A tyrosine sits just past a polar loop in the sheet of UPF0250 protein BU488, from Buchnera aphidicola subsp. Acyrthosiphon pisum. This protein is our target, and a 78-residue helical minibinder lies across that tyrosine and its surroundings. The structures and outcomes we discuss are all computed predictions, untested by experiment.

Here is the target: MKTKLREMLRFPCFFTYKIIGLAQPELIDQIIKVIQIQIPGDYTPQVKSSNRGNYLSVSITICAKNFEQIECLYHEISKINIVRMVL

And here is the starting binder, our first working design: NEADKLSDEQVKAIIKEIKKNMIEVFRLKLLRDGGGEEAIKEDLKELAELVQDMPFSKIQVKYAYIMLKMKLKKAEAQ

Co-folded model of the target and the binder:
Amino acid sequence: MKTKLREMLRFPCFFTYKIIGLAQPELIDQIIKVIQIQIPGDYTPQVKSSNRGNYLSVSITICAKNFEQIECLYHEISKINIVRMVL
Amino acid sequence: NEADKLSDEQVKAIIKEIKKNMIEVFRLKLLRDGGGEEAIKEDLKELAELVQDMPFSKIQVKYAYIMLKMKLKKAEAQ
Repeated sequence: MKTKLREMLRFPCFFTYKIIGLAQPELIDQIIKVIQIQIPGDYTPQVKSSNRGNYLSVSITICAKNFEQIECLYHEISKINIVRMVL
Repeated sequence: NEADKLSDEQVKAIIKEIKKNMIEVFRLKLLRDGGGEEAIKEDLKELAELVQDMPFSKIQVKYAYIMLKMKLKKAEAQ
């Protein structure tokens, strides 16, 4: 299954994570910090708040050199306490 | 790659399934965290609205589908 995902992508490529987390002040900064450690750069995430304001949807695009960067960031972003889902 | 070519209708169907799976993963997690079915209804409604507006590109669709099926399987096992 991961082999098929690896074959679907040509590197370097732009990859967009879709992230849902609690609407807390630190959410976006924690996501960007994790990404900056692995892939330094200027990031402009697209953010949308839920209708009651309890959740945020964050879309952020990286330039990945290889599939290992995509996997690593998936795991590191998922470790963030207030992140509820990463795609 | 012509073997990976999807029609627009196939892409729409996969996106719909992705969003359904996202909501189900949230439901299972909320129930596990000590909410009852009644207690989680407002959170699920809020998350569902957020999910319904989420855009997906054609490239993202296959990756997201596979990842969500893995997440759903894990959530069901717990």

We begin with three edits to the binder: F26Y, L68A and K71P. The predicted outcome for binding is a large decline. In helix 1, Tyr26 leaves target Ile20 and hydrogen-bonds to target Tyr55. In helix 3, Ala68 loses target Leu87, Pro71 loses the hydrogen bond to target Tyr74, and the binder shifts. Proline probably disturbs the helix, though any of the three could contribute.

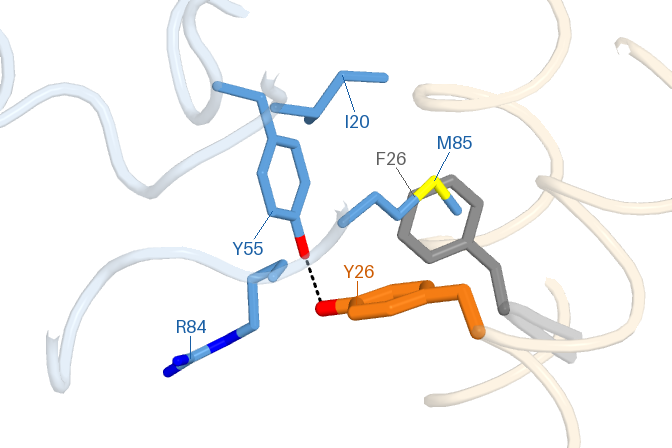
F26Y near target Ile20, Tyr55, Arg84 and Met85, with the old side chain gray, the new one orange and the target blue. These views use one predicted model apiece and draw its polar contacts as dashes; the discussion ignores those that don't recur across predictions.

Following E46M, F56V and A64F, the modelled complex is less stable. Glu46, in binder helix 2, hydrogen-bonds to target Ser50 and Asn54 and to the loop's backbone, a network methionine cannot reproduce. The binder settles differently, with its Val56 off target Leu87 and its Phe64 against target Leu9 and Phe67.

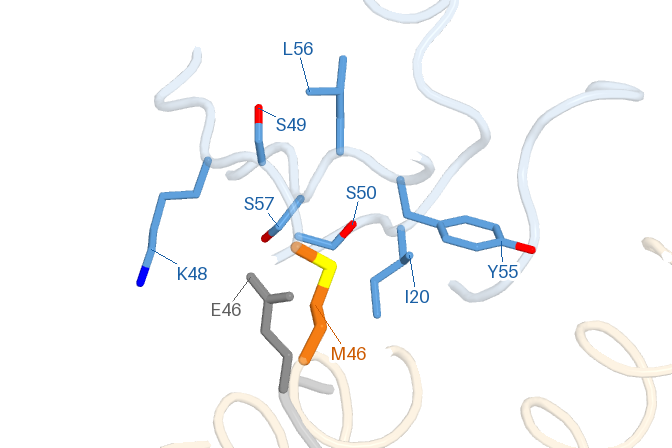
E46M near target Ile20, Ser50 and Ser57, with the old binder laid onto the new pose.

Now take V25Y, L50V and I66M: these improve predicted affinity. Binder Tyr25 still rests on target Met85, perhaps covering it better with a broad ring. Binder Val50 keeps target Ser50 but trades its other partners for Ile20, and binder Met66 moves from target Leu5 to Lys4 and Met8. The binder's Gln60 also engages target Phe15 and Thr16. We cannot divide the credit, and all three edits enter the working design.

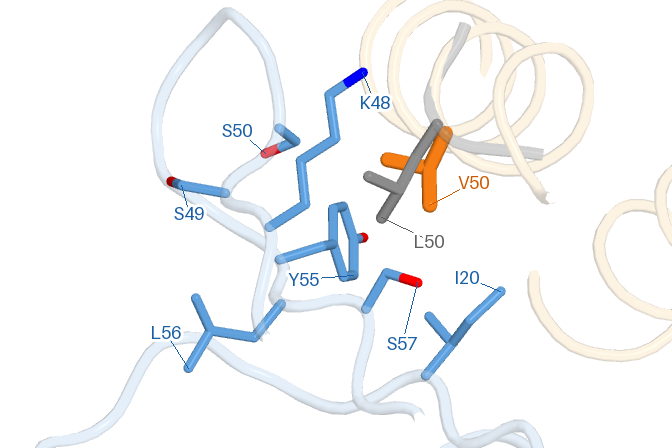
L50V among target Ile20, Lys48, Ser50, Tyr55 and Ser57.

The next candidate carries M66V, M67I and K71D. The expected outcome for binding is essentially no change. Along helix 3, Val66 and Ile67 both reach target Leu5, while Asp71 hydrogen-bonds to target Tyr74 as lysine did. Preserving the kind of contact may be enough here. The working design stays.

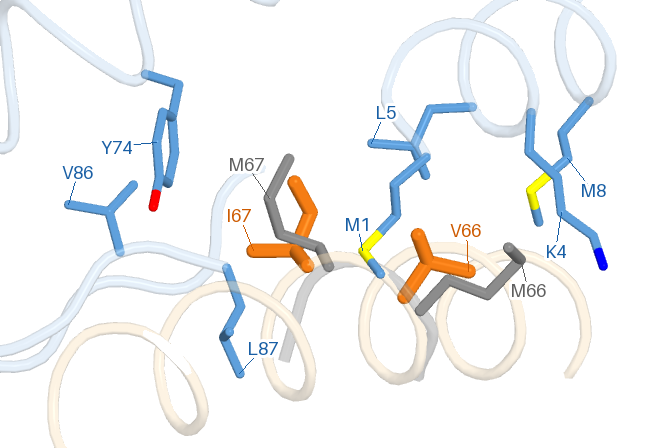
M67I and M66V near target Met1, Leu5, Tyr74 and Leu87.

Following Y25T, E42D, M66V and K71Q, the complex is predicted to be much less stable. Binder Thr25 offers target Met85 a smaller side chain, and Asp42 replaces the binder's salt bridge to target Arg52 with a backbone hydrogen bond. In helix 3, Val66 keeps target Met8 and Gln71 adds a bond to the backbone of target Val86. Losing the ring is one plausible cost.

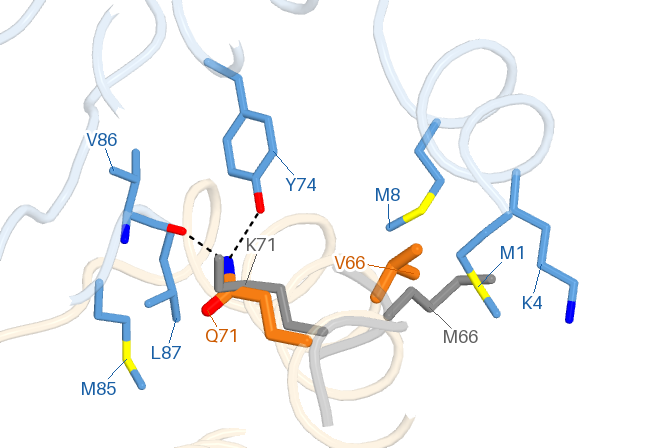
K71Q and M66V near target Met1, Met8, Tyr74 and Val86.

Consider F26Y, V50L, M67I and K71Q: together they greatly weaken predicted affinity. The binder's Leu50, Ile67 and Gln71 all gain partners, but its Tyr26 again abandons target Ile20 for a hydrogen bond to Tyr55. The repetition suggests that a hydroxyl draws the ring away from a useful hydrophobic patch, although this edit is never made alone.

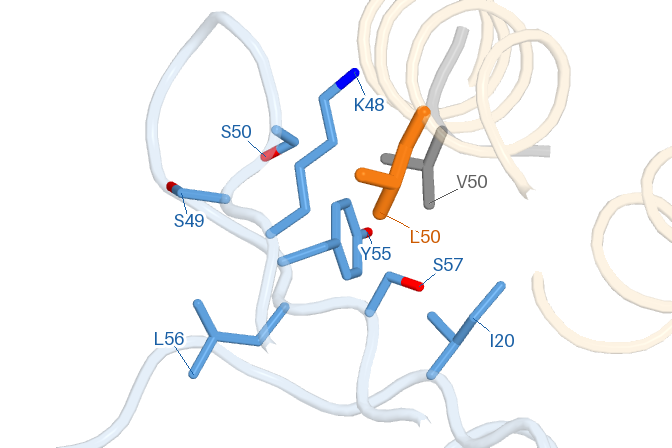
V50L beside target Ile20, Lys48, Ser50, Tyr55 and Ser57.

The binder next receives Y25T, D53A and P55E. The computed outcome for binding is a steep decline. Its Thr25 still meets target Met85, and its Glu55 keeps the backbone bond to target Lys18. Ala53, at the end of helix 2, cannot form aspartate's salt bridge with target Lys48. The missing charge and the missing ring could both matter.

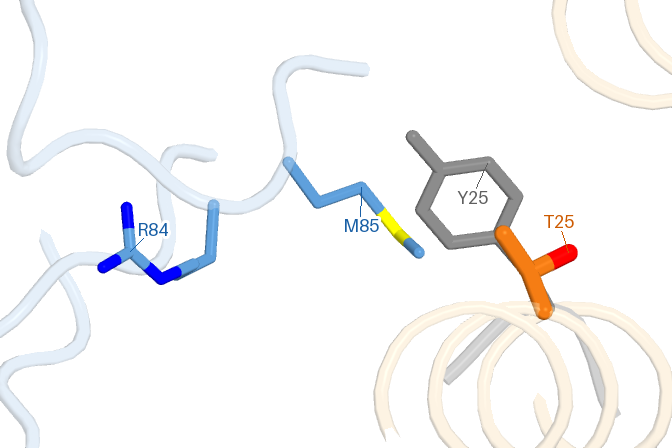
Y25T beside target Arg84 and Met85.

After D43M, E46H and Y63L, the modelled complex is far less stable. The binder sits differently, with its Met43, formerly a peripheral aspartate, against target Ile20, Tyr55, Arg84 and Met85. Its His46 bonds to target Ser57 in place of the loop. Its Leu63 has no lasting contact, where tyrosine lay among target Leu5, Met8, Leu9, Phe15 and Phe67. Two likely anchors are gone at once.

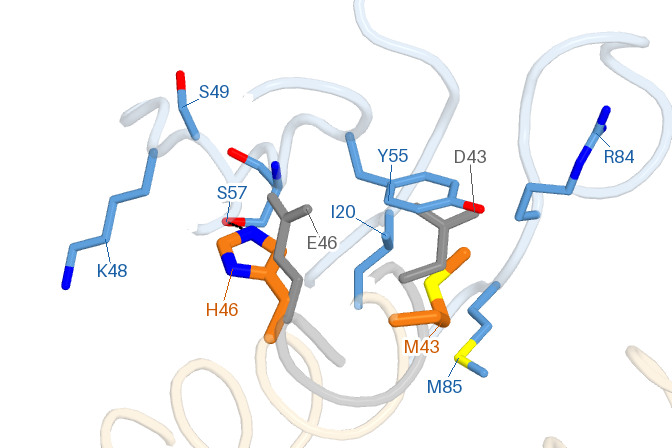
E46H and D43M near target Ile20, Tyr55, Ser57 and Met85, with the old binder superimposed on the new pose.

Turn to E42K and V50L: these slightly improve predicted affinity. In helix 2, Leu50 gives up target Ile20 and spreads over Lys48, Ser50, Tyr55 and Ser57. Binder Lys42 touches target Arg52 without the old salt bridge, and binder Glu46 now pairs with that arginine. Valine and leucine have each appeared at position 50 in an improved candidate, so the combination may be what counts. We carry both edits forward.

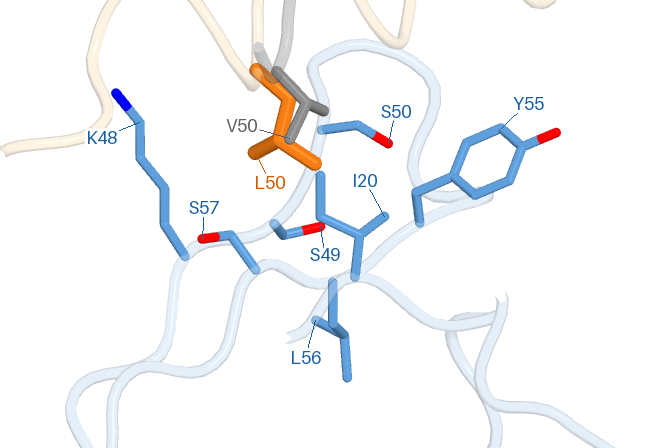
V50L with target Lys48, Ser50, Tyr55 and Ser57.

Three edits are made to helix 3: A64W, M67I and M70S. The predicted outcome for binding is a large decline. Binder Trp64 leans on target Leu87, which alanine only grazed, but binder Ile67 loses target Leu5 and Tyr74. Binder Ser70 exchanges hydrophobic contact with target Met1 and Leu5 for a hydrogen bond to Lys4, which may be poor compensation.

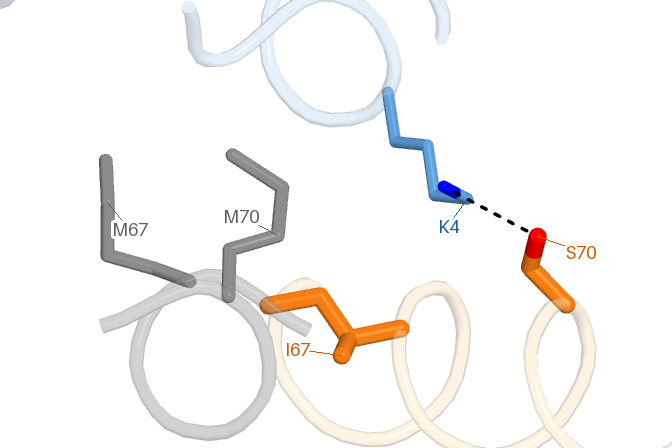
M70S and M67I near target Lys4, with the old binder laid onto the new pose.

Following E2P, S7T, A64D and K71Q, the complex is computed to be slightly more stable. The binder's Pro2 and Thr7 make no lasting contact with the target. Its Asp64 gains a salt bridge with target Lys18, and its Gln71 lies against target Tyr74 while moving its hydrogen bond to the backbone of Val86. The new charge pair is an attractive explanation, but it is not isolated. All four edits join the working design.

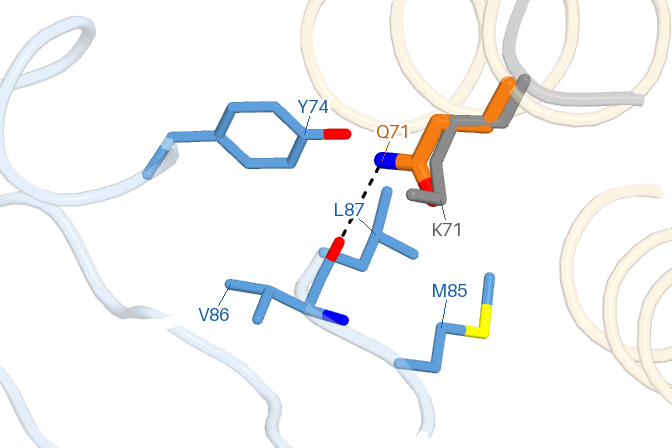
K71Q among target Tyr74, Met85, Val86 and Leu87.

As for K42D and M66V, they leave predicted affinity about where it is. Binder Asp42 only brushes target Arg52 despite their opposite charges, while binder Val66 adds target Lys4 and Leu5 to the contact with Met8. Small gains and losses may cancel, and we keep neither edit.

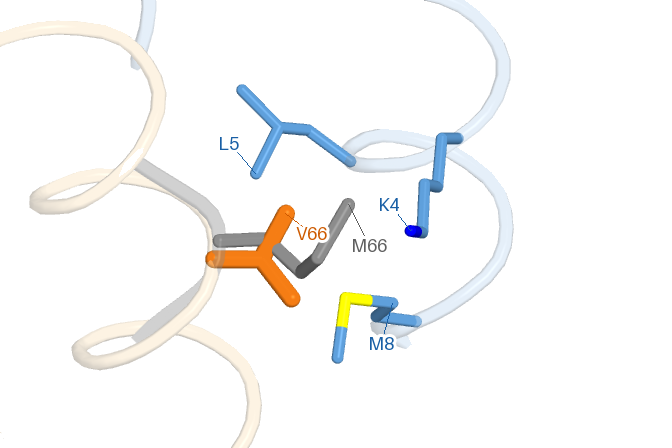
M66V beside target Lys4, Leu5 and Met8.

Another candidate brings F26L, P55D and M66V. The expected outcome for binding is little change. Binder Leu26 keeps target Met85 and loses Ile20, so losing Ile20 alone seems insufficient to explain the F26Y results. In the binder's loop, Asp55 swaps target Ser59 for a salt bridge with Lys48, while binder Val66 again meets target Lys4, Leu5 and Met8. The working design stands.

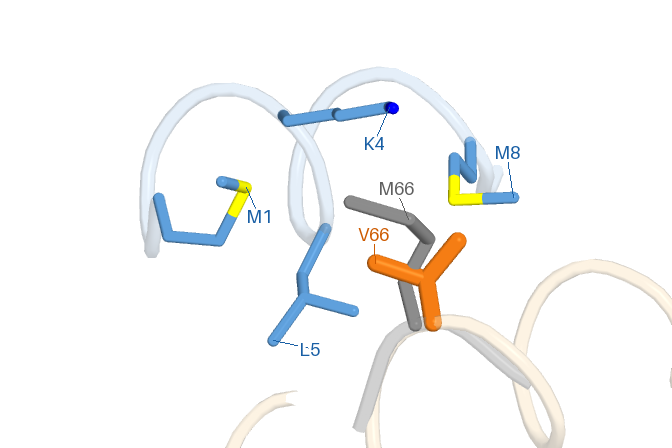
M66V near target Met1, Lys4, Leu5 and Met8.

With Y25E, F56Y and Y63I, the modelled complex is much less stable. Binder Glu25 puts a charge against hydrophobic target Met85, and binder Tyr56 keeps target Lys18 but loses Leu87. Binder Ile63 retains only Leu9 and Phe15 of the target's hydrophobic cluster. As with leucine, the side chain may be too small to replace the ring.

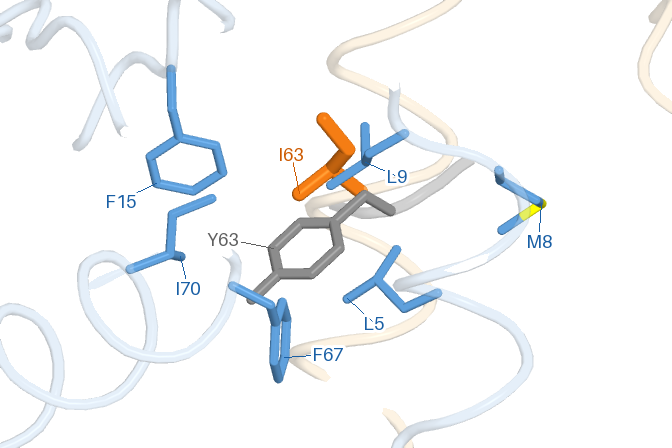
Y63I among target Leu5, Met8, Leu9, Phe15, Phe67 and Ile70.

Look at L47M, P55D, Q60K and A77N: they leave predicted affinity roughly unchanged. Binder Met47 moves from target Tyr55 to Ile20, and binder Asp55 trades target Ser59 for a backbone bond to Lys18. In helix 3, Lys60 preserves glutamine's contacts with target Phe15 and Thr16, and Asn77 stays out of the interface. These look like even exchanges, and none is retained.

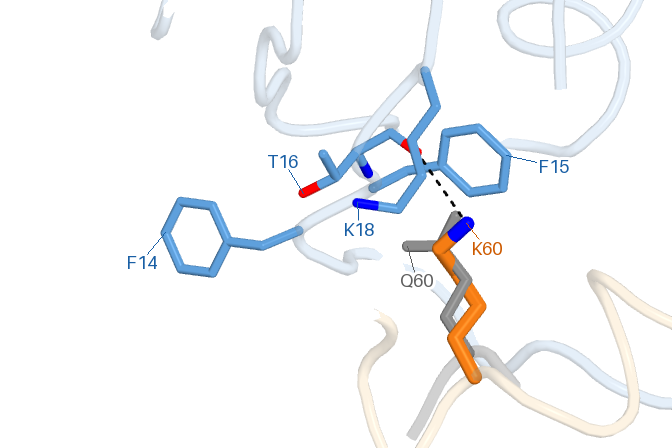
Q60K beside target Phe14, Phe15, Thr16 and Lys18.

The best design overall therefore differs from the start by E2P, S7T, V25Y, E42K, A64D, I66M and K71Q, with leucine back at position 50. It is predicted to bind far better than the start, and its interface is modelled with confidence.

Here is its sequence: NPADKLTDEQVKAIIKEIKKNMIEYFRLKLLRDGGGEEAIKKDLKELAELVQDMPFSKIQVKYDYMMLKMQLKKAEAQ

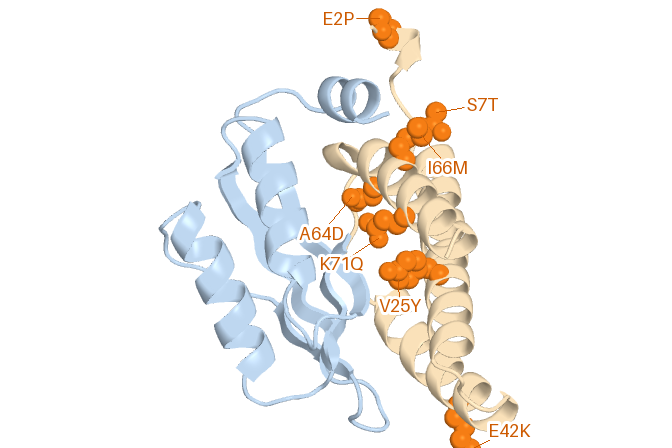
The whole final complex, with the target pale blue, the binder pale orange and side chains that differ from the start as orange spheres.

So what does this target want? The edits come in groups, so each preference is an inference. The predictions favor two apparent anchors on the binder: Glu46, hydrogen-bonding into the target's polar loop, and Tyr63, filling the target's hydrophobic cluster around Phe15. Against target Met85, they favor tyrosine at binder position 25 and a nonpolar phenylalanine or leucine at 26. They also favor hydrophobic binder side chains at 50, 56 and 70, and aspartates at 53 and 64 facing target Lys48 and Lys18. Binder position 66 accepts methionine or valine, and 71 accepts several polar residues.

The predictions argue against replacing either anchor, and against threonine or glutamate at binder position 25, a hydroxyl at 26, a bulky aromatic at 64 or a proline at 71.